Redesigning an antibody Fv against ribosomal RNA large subunit methyltransferase H

The target was bacterial ribosomal RNA large subunit methyltransferase H: MAKMIFLTVGSLKNKACLALQEEYLGRIRHYTSCELIEARDATQKIPESENLLKKIGSGDFVVLLDEKGKTVSSTGLAQQIQKWNGQGLKRVVWIVGGAFGVAEEIKKKANLVLSLSSLTLPHELARVVFFEQIYRAFTILKGEKYHHE

The starting Fv, numbered sequentially along each chain, was: VH: DVQLQESGPSLVKPSQTLSLTCSVTGDSIANKLWSWIRKFPGNRLEYMGFVKNPERLDYNPSLKSRISITRDTSKNQYYLDLNSVTTEDTATYYCANYHLDYWGQGTLVTVSA VL: DIVLTQSPATLSVTPGNSVSLSCRASQSVTASLHWYQQKSHESPRLLIKYTLLSVSGIPSRFSGSGSGTDFTLSINSVETEDFGMYFCQQSRGTIATFGGGTKLEIK

Folding the sequences together gives this model.
């Protein structure tokens, strides 16, 4: 199974969001090897995206989370993860941008651009929702009762 | 609701192997992580390790040469084996889920000549 | 390994008063710090998870705060059923570790 890298911008400041991020990361580690990398934030989109780019290695499979990306259901997300497991990928890097979004260079490097919701969310809440959905995807793959359809 | 219960001997002689069973009801142990913890006299708690399957487990480094945690999904049980025990291994032993929000009742094991 | 230091070791309180229990970590655990109660002859009971998240069935008089290395469990208006041992536990490191405990006893 490929190592999952969660590449985000800065640390969460809202203590409730931080607690929820850590809870869902703990649950995700139940299923797979993963690492959270918090790239340095910036006051402008382009410098912030340059900090993200420094953390992407050659040969990484890059998934960008963007509200204009391809919309995916919880079961669709689970199926995508299972597909990567069958493809022999070494590293899957999930990019969750900051409040500015990401520069075009990151979008060009993305192998896949996904949207988890058509709703606009504050960036810290969006990060929490992202981790919850990754956890949910693993529960679907393992046939656990957390997800109801 | 999930329930865990420890079973095994309450008295073990030094140099022997301490073997405990955790029986889990209300949930399947498959595809989940399950833990052993012990509490020494004097209220010190020590996390011993977890098991998911033979490919995914981890042990407290202080116990690594002596500990084995295994499972049997057909019986919905998992096990602790602690080799070469001494009187310093006298403790109450608990089984628990990985997140440590469901605990067994605990079983006191005394290591005595 | 991450060492958790709890203070005070013993806290005597009159029921109805409020108390705060401290847990300090030797290095940052971010928010991955949890609190347990253990009464005599019982197993530990999870009170607060991930610093401040509530646990179903736990009275609202229990709350948690802090981050990084400095954490507090607060008990508002202590009841007689609250006496016993309290432990913090971290889940950030490679192996979970527990604090040495604080005994809450009647004054």
């Amino acid at each position: 199974m490929a190592k999952m890298i969660f590449l985000t911008v800065g640390s969460l400041k809202n203590k409730a969001c931080l607690a929820l991020q850590e809870e869902y990361l703990g649950r995700i580690r139940h299923y797979t090897s993963c690492e959270l990398i918090e790239a340095r934030d910036a006051t402008q989109k382009i410098p912030e995206s340059e900090n993200l780019l420094k953390k992407i290695g050659s040969g990484d499979f890059v998934v960008l989370l963007d509200e204009k990306g391809k919309t995916v259901s919880s079961t669709g997300l689970a199926q995508q993860i299972q597909k990567w497991n069958g493809q022999g990928l070494k590293r899957v890097v999930w990019i969750v941008g900051g409040a500015f979004g990401v520069a075009e260079e990151i979008k060009k490097k993305a192998n896949l651009v996904l949207s988890l919701s058509s709703l606009t969310l504050p960036h810290e809440l969006a990060r929490v929702v992202f981790f919850e959905q990754i956890y949910r995807a693993f529960t679907i793959l393992k046939g656990e009762k957390y997800h109801h359809e | 609701d999930v329930q865990l219960q420890e079973s095994g001997p309450s008295l073990v002689k030094p140099s022997q192997t301490l073997s405990l069973t955790c029986s889990v009801t209300g949930d399947s142990i498959a595809n989940k992580l399950w833990s052993w913890i012990r509490k020494f006299p004097g209220n010190r708690l020590e996390y011993m390790g977890f098991v998911k399957n033979p490919e995914r487990l981890d042990y407290n480094p202080s116990l690594k040469s002596r500990i084995s945690i295994t499972r049997d999904t057909s019986k919905n049980q998992y096990y602790l084996d602690l080799n070469s025990v001494t009187t310093e291994d006298t403790a109450t032993y608990y089984c628990a889920n990985y997140h440590l929000d469901y605990w067994g009742q605990g079983t006191l094991v005394t290591v005595s000549a | 390994d991450i060492v958790l230091t709890q203070s005070p070791a013993t806290l005597s309180v009159t029921p109805g008063n409020s108390v705060s229990l401290s847990c300090r970590a030797s290095q940052s655990v971010t928010a991955s710090l949890h609190w347990y109660q253990q009464k005599s002859h019982e197993s530990p009971r999870l009170l607060i998870k991930y610093t401040l998240l509530s646990v179903s069935g736990i009275p609202s008089r229990f709350s948690g705060s802090g981050s990084g290395t400095d954490f507090t469990l607060s008990i508002n208006s202590v009841e007689t059923e609250d006496f016993g041992m309290y432990f913090c536990q971290q889940s950030r490191g490679t192996i979970a570790t527990f604090g040495g405990g604080t005994k809450l006893e009647i004054k």

Every structure and binding outcome described here was predicted by computation, and none was measured.

Round 1 made light A31L+S32R+L53D in the starting design, which served as the reference. Light A31 had rested on target L18 and A19, light S32 had hydrogen-bonded to target E22, and light L53 had covered target A19, L20 and E23. The modelled interaction got much weaker, and no reliable pose emerged. Aspartate would have put a negative charge beside target E23, and the two larger side chains may have crowded the helix, but these effects could not be separated.

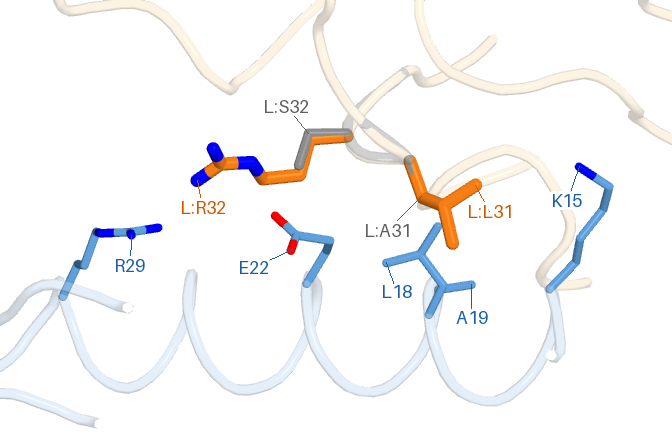
Light S32R and A31L overlaid on the reference pose near target L18, A19 and E22, with old side chains gray, new ones orange and target residues blue. Each close-up shows one of several predicted models, with close polar atoms joined by dashes; a bond that most other predictions lack is treated as absent in the text.

Round 2 combined heavy L33Y+H99Y with light A31Y+Y50V. Heavy L33 had touched target H30 and heavy H99 target G26, while light A31 and Y50 together had covered target L18, A19, E22 and E23. The variant was far inferior by the score and could not be placed with confidence. Adding three tyrosines may have overfilled the interface, while valine gave up the broad ring that had lain along the helix.

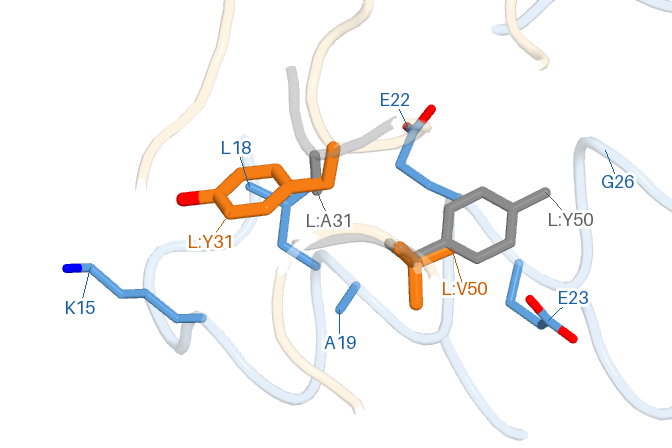
Light Y50V and A31Y near target L18, A19, E22 and E23.

Round 3 tried heavy K32R+L33R+R56F. Heavy K32 and L33 had flanked target H30, and heavy R56 had hydrogen-bonded to the backbone of target R29 and H30. The set was predicted to weaken binding greatly, leaving the pose uncertain. Phenylalanine cannot donate those hydrogen bonds, and an added positive charge near target R29 may also have been unwelcome.

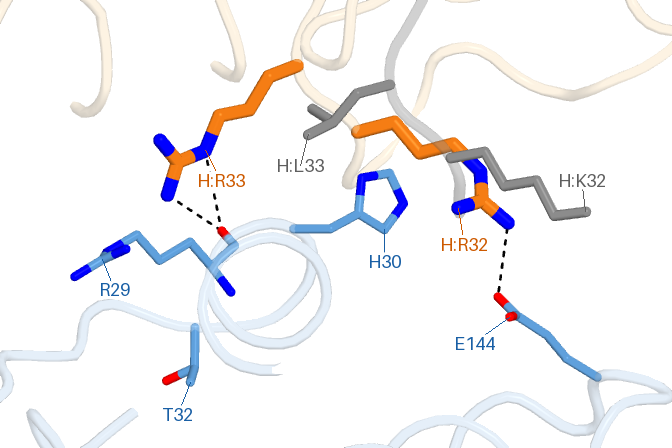
Heavy K32R and L33R near target R29, H30 and T32.

In round 4, heavy L33D+R56N came with light Y50D. The two heavy residues had held the region around target H30, and light Y50 had lain over target A19, E22 and E23. The modelled interaction became far weaker, with no dependable pose. An aspartate facing two glutamates was a plausible cause, as was asparagine being too short to reach the target backbone.

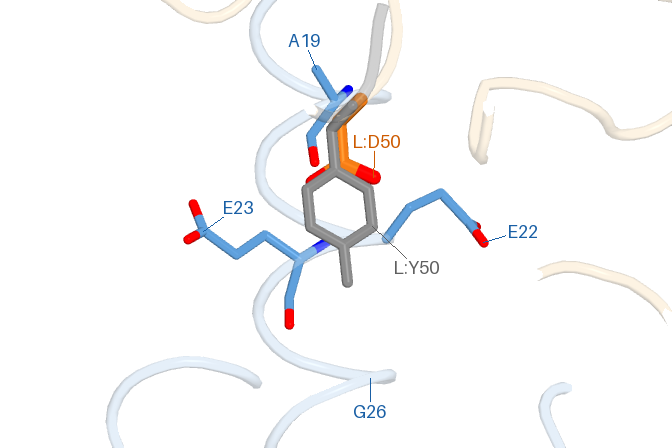
Light Y50D overlaid on the reference pose near target A19, E22 and E23.

Round 5 joined heavy L33M to light T30I+S32V. Heavy L33 had contacted target H30, and both light residues had hydrogen-bonded to target E22. By the score this was much inferior, and the model found no convincing placement. Removing both hydroxyls may have left the glutamate against nonpolar side chains without its partners, though the methionine could also have contributed.

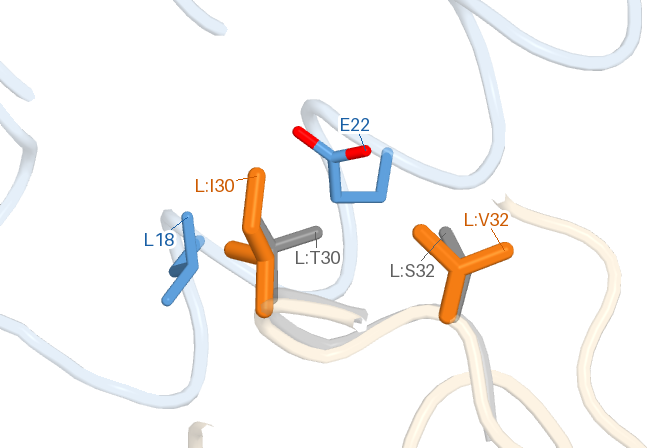
Light T30I and S32V overlaid on the reference pose near target L18 and E22.

Round 6 tested light K49H alone. This framework lysine had formed a salt bridge with target E23 while sitting near the like charge of target R27. The mutation was predicted to weaken binding. Histidine, shorter and mostly neutral, only grazed E23, which suggested that the salt bridge was worth more than any relief from repulsion by R27.

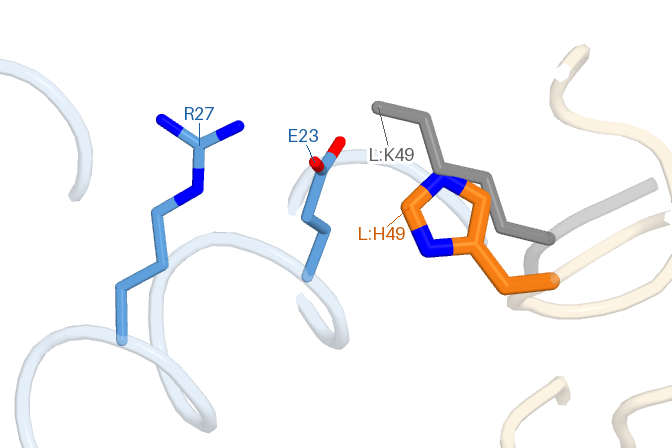
Light K49H beside target E23 and R27.

Round 7 brought together heavy N31Y+K32Y and light T30K+L53V. Heavy N31 had brushed target H30 and K142, heavy K32 had leaned on H30, light T30 had bonded to target E22, and light L53 had covered target A19, L20 and E23. Predicted binding fell sharply, and no trustworthy pose remained. The adjacent tyrosines may have been too bulky, or valine too short to cover the helix.

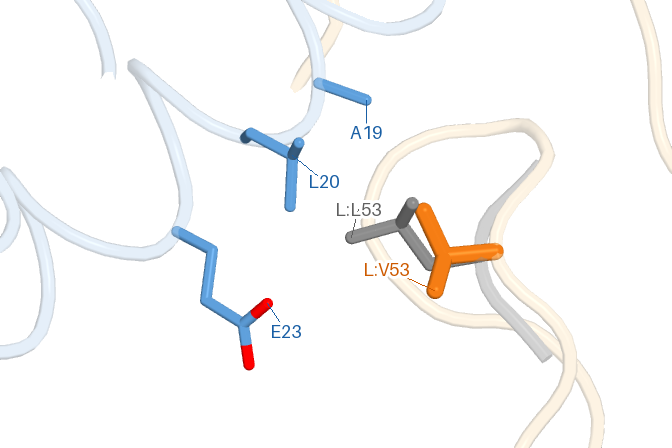
Light L53V overlaid on the reference pose near target A19, L20 and E23.

Round 8 made heavy N31T+Y98D with light K49E. The heavy residues had made only glancing contacts, N31 with target H30 and K142 and Y98 with target G26 and H30, whereas light K49 had paired with target E23. The modelled interaction weakened greatly and its geometry became uncertain. Turning the salt bridge into a repulsion would fit round 6, although the heavy mutations may have shared the blame.

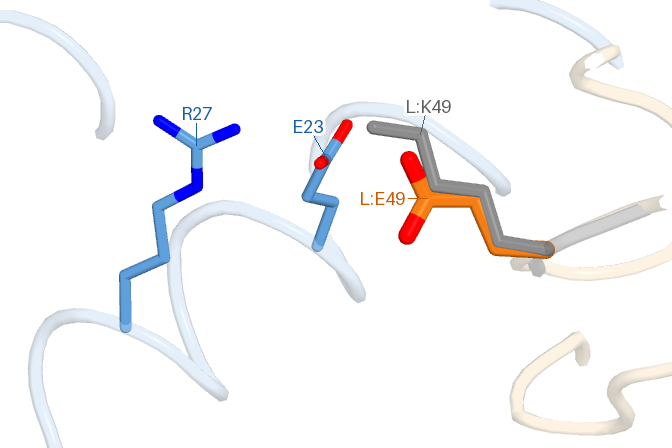
Light K49E overlaid on the reference pose near target E23 and R27.

Round 9 tested heavy H99F, at a CDR-H3 position where histidine had rested against target G26. The mutation was predicted to strengthen binding, and this design became the reference. Phenylalanine packed against target R27 and H30 instead. A larger, nonpolar ring probably suited the flat faces of arginine and histidine, covering them without needing a hydrogen-bond partner.

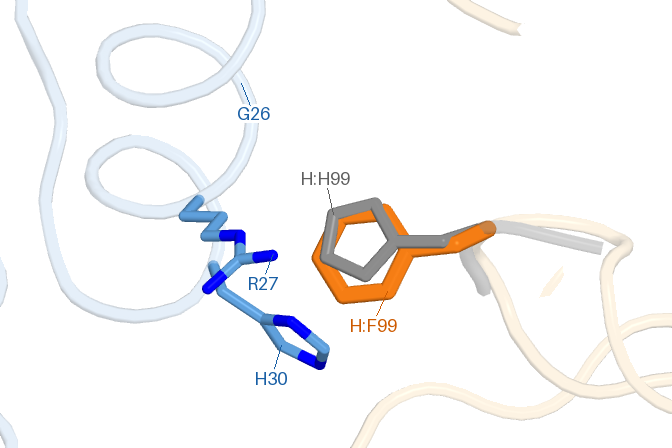
Heavy H99F beside target G26, R27 and H30.

Round 10 combined heavy F99Y with light A31I+Y50K+L53H. Heavy F99 had contacted target R27 and H30, and the three light residues had covered the helix from target L18 to E23. The result was far inferior by the score, with no reliable pose. Lysine might have complemented the glutamates, but losing the ring at light 50 or crowding light 31 may have mattered more. Tyrosine at heavy 99 had again appeared only alongside other mutations, so its own effect stayed unknown.

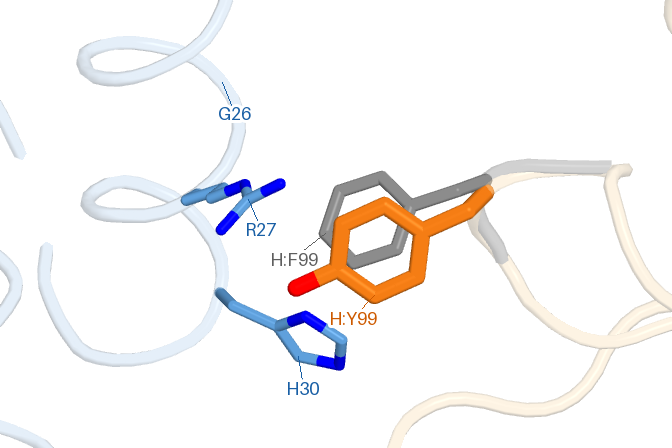
Heavy F99Y overlaid on the reference pose near target G26, R27 and H30.

Round 11 tried light T94E in CDR-L3, where threonine had no lasting contact with the target. Predicted binding was essentially unchanged, and the reference stayed. The glutamate found no steady partner either.

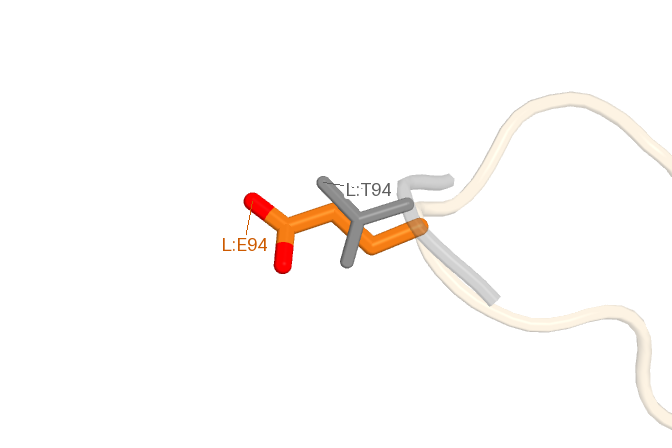
Light T94E, with no target residue close enough to draw.

Round 12 made heavy F99R, replacing the ring that had lain against target R27 and H30. The modelled interaction got much weaker, and the Fv could no longer be placed confidently. Arginine probably both lost the aromatic packing and repelled R27. Of the residues compared directly here, phenylalanine led histidine, and arginine trailed well behind.

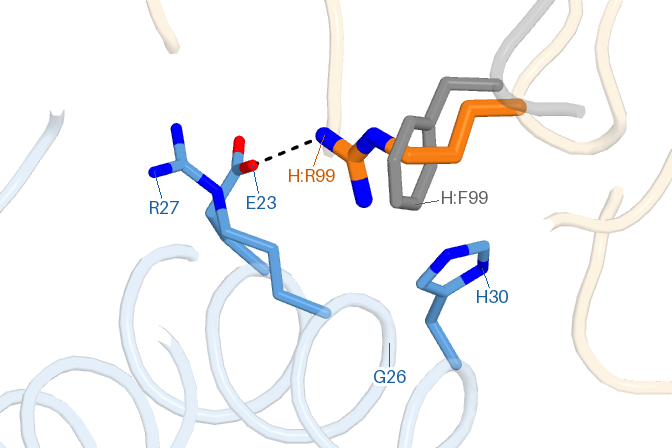
Heavy F99R near target E23, G26, R27 and H30.

Round 13 tested heavy D101E, at a CDR-H3 residue with no persistent target contact. The variant was about level by the score and was not kept. Glutamate preserved the charge and, despite its extra length, also stayed out of the interface.

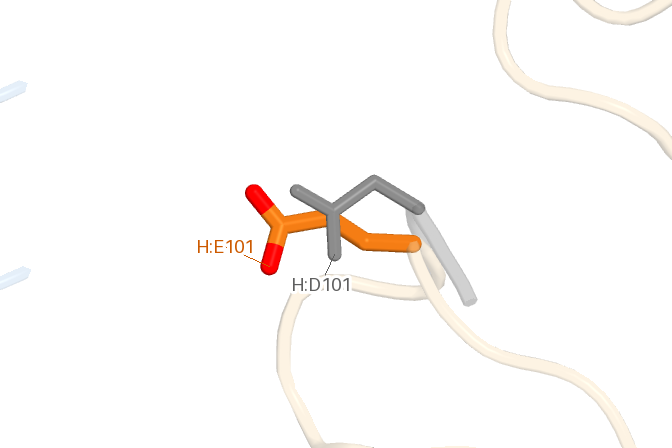
Heavy D101E, with no target residue close enough to draw.

Round 14 joined heavy L33G+Y98F to light T30L+L53F. In the current reference, heavy L33 had both packed on target H30 and bonded to it through the backbone, while heavy Y98 had only skimmed it. Light T30 had by now only grazed target E22, and light L53 had still covered target A19, L20 and E23. Together the mutations were predicted to strengthen binding, and all four entered the reference.

Heavy G33 kept the backbone bond, and heavy F98 settled against target R29 and H30. Light L30 reached target L18, E22 and E38, while light F53 covered the same residues as the leucine had. Elsewhere, heavy K52 regained a bond to the target H30 backbone, light A31 and R92 picked up target E22 and L36 respectively, and light Y50 lost target A19. Glycine may have made room for heavy F98, and the light mutations probably buried more of the helix, but none was tested alone. Unlike round 5, this set retained the light S32 hydroxyl.

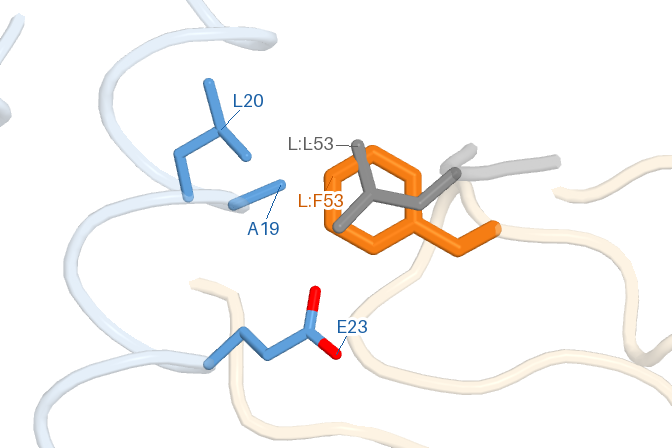
Light L53F beside target A19, L20 and E23.

Round 15 tried light G93S, where glycine had made no steady contact with the target. The modelled interaction was about as strong as before, so the reference stood. Serine likewise did not engage the target.

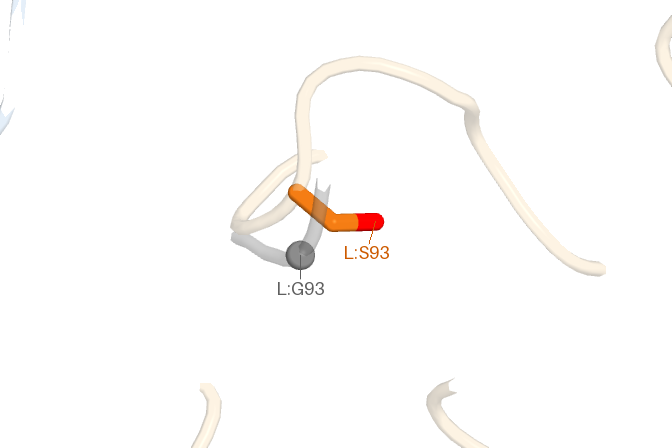
Light G93S, with no target residue close enough to draw.

Round 16 combined heavy D58L with light G93S+T94E, at positions that had all lacked stable target contacts. The variant was superior by the score and became the reference. Light E94 now packed on target R29 and hydrogen-bonded to target S33, and light S93 brushed R29. Light R92 gained a backbone bond to R29 while giving up its packing on target L36. Heavy L58 still made no steady contact.

Each light mutation had been neutral alone, though T94E was tested on an earlier reference. Removing the heavy aspartate may have let the glutamate approach the target, but the contacts did not establish this.

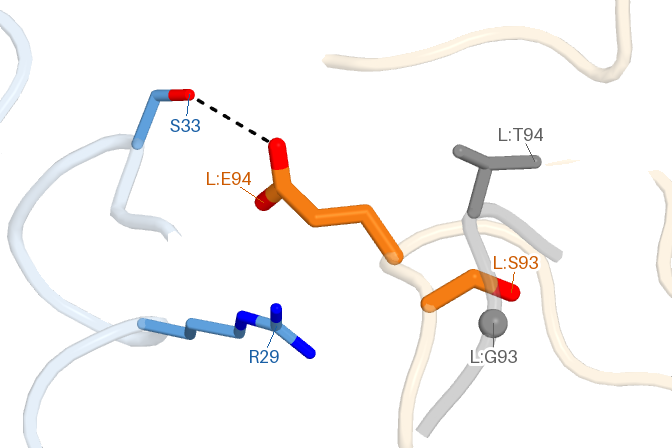
Light T94E and G93S beside target R29 and S33.

The round 16 design was the best overall, carrying heavy L33G+D58L+Y98F+H99F and light T30L+L53F+G93S+T94E. It had a confident pose and was predicted to bind far more strongly than the start.

Its sequence was: VH: DVQLQESGPSLVKPSQTLSLTCSVTGDSIANKGWSWIRKFPGNRLEYMGFVKNPERLLYNPSLKSRISITRDTSKNQYYLDLNSVTTEDTATYYCANFFLDYWGQGTLVTVSA VL: DIVLTQSPATLSVTPGNSVSLSCRASQSVLASLHWYQQKSHESPRLLIKYTLFSVSGIPSRFSGSGSGTDFTLSINSVETEDFGMYFCQQSRSEIATFGGGTKLEIK

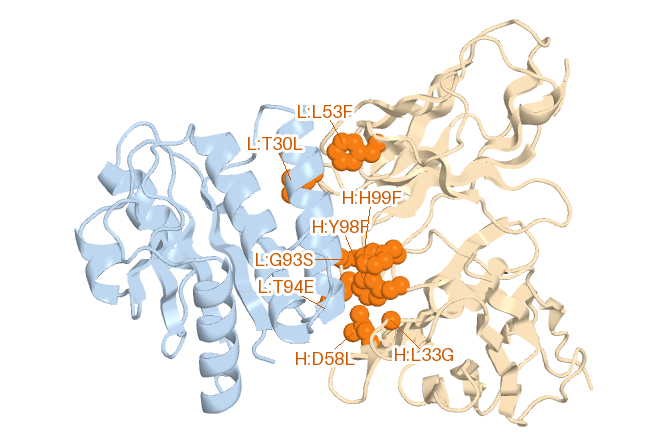
The whole final complex, with the target pale blue, the binder pale orange and side chains that differ from the start as orange spheres.

The predictions favored aromatic packing around target R27, R29 and H30, most clearly from phenylalanine at heavy 99. In the best design it was joined by heavy F98, while heavy G33 bonded to H30 through its backbone and the long donors heavy K52 and R56 reached the target backbone. Along target K15 to E23, the favored surface was largely nonpolar or aromatic, made of light L30, the small A31, Y50, L52 and F53. Within it, light S32 supplied a hydroxyl for target E22 and light K49 a positive charge for target E23. Light E94 added contacts with target R29 and S33, but only in combination.

The clearest things to avoid were arginine at heavy 99 and loss of the lysine at light 49. Acidic residues at light 49, 50 or 53, bulk at light 31, and replacement of light S32 or heavy R56 also looked unfavorable, though that evidence came only from mutations made together.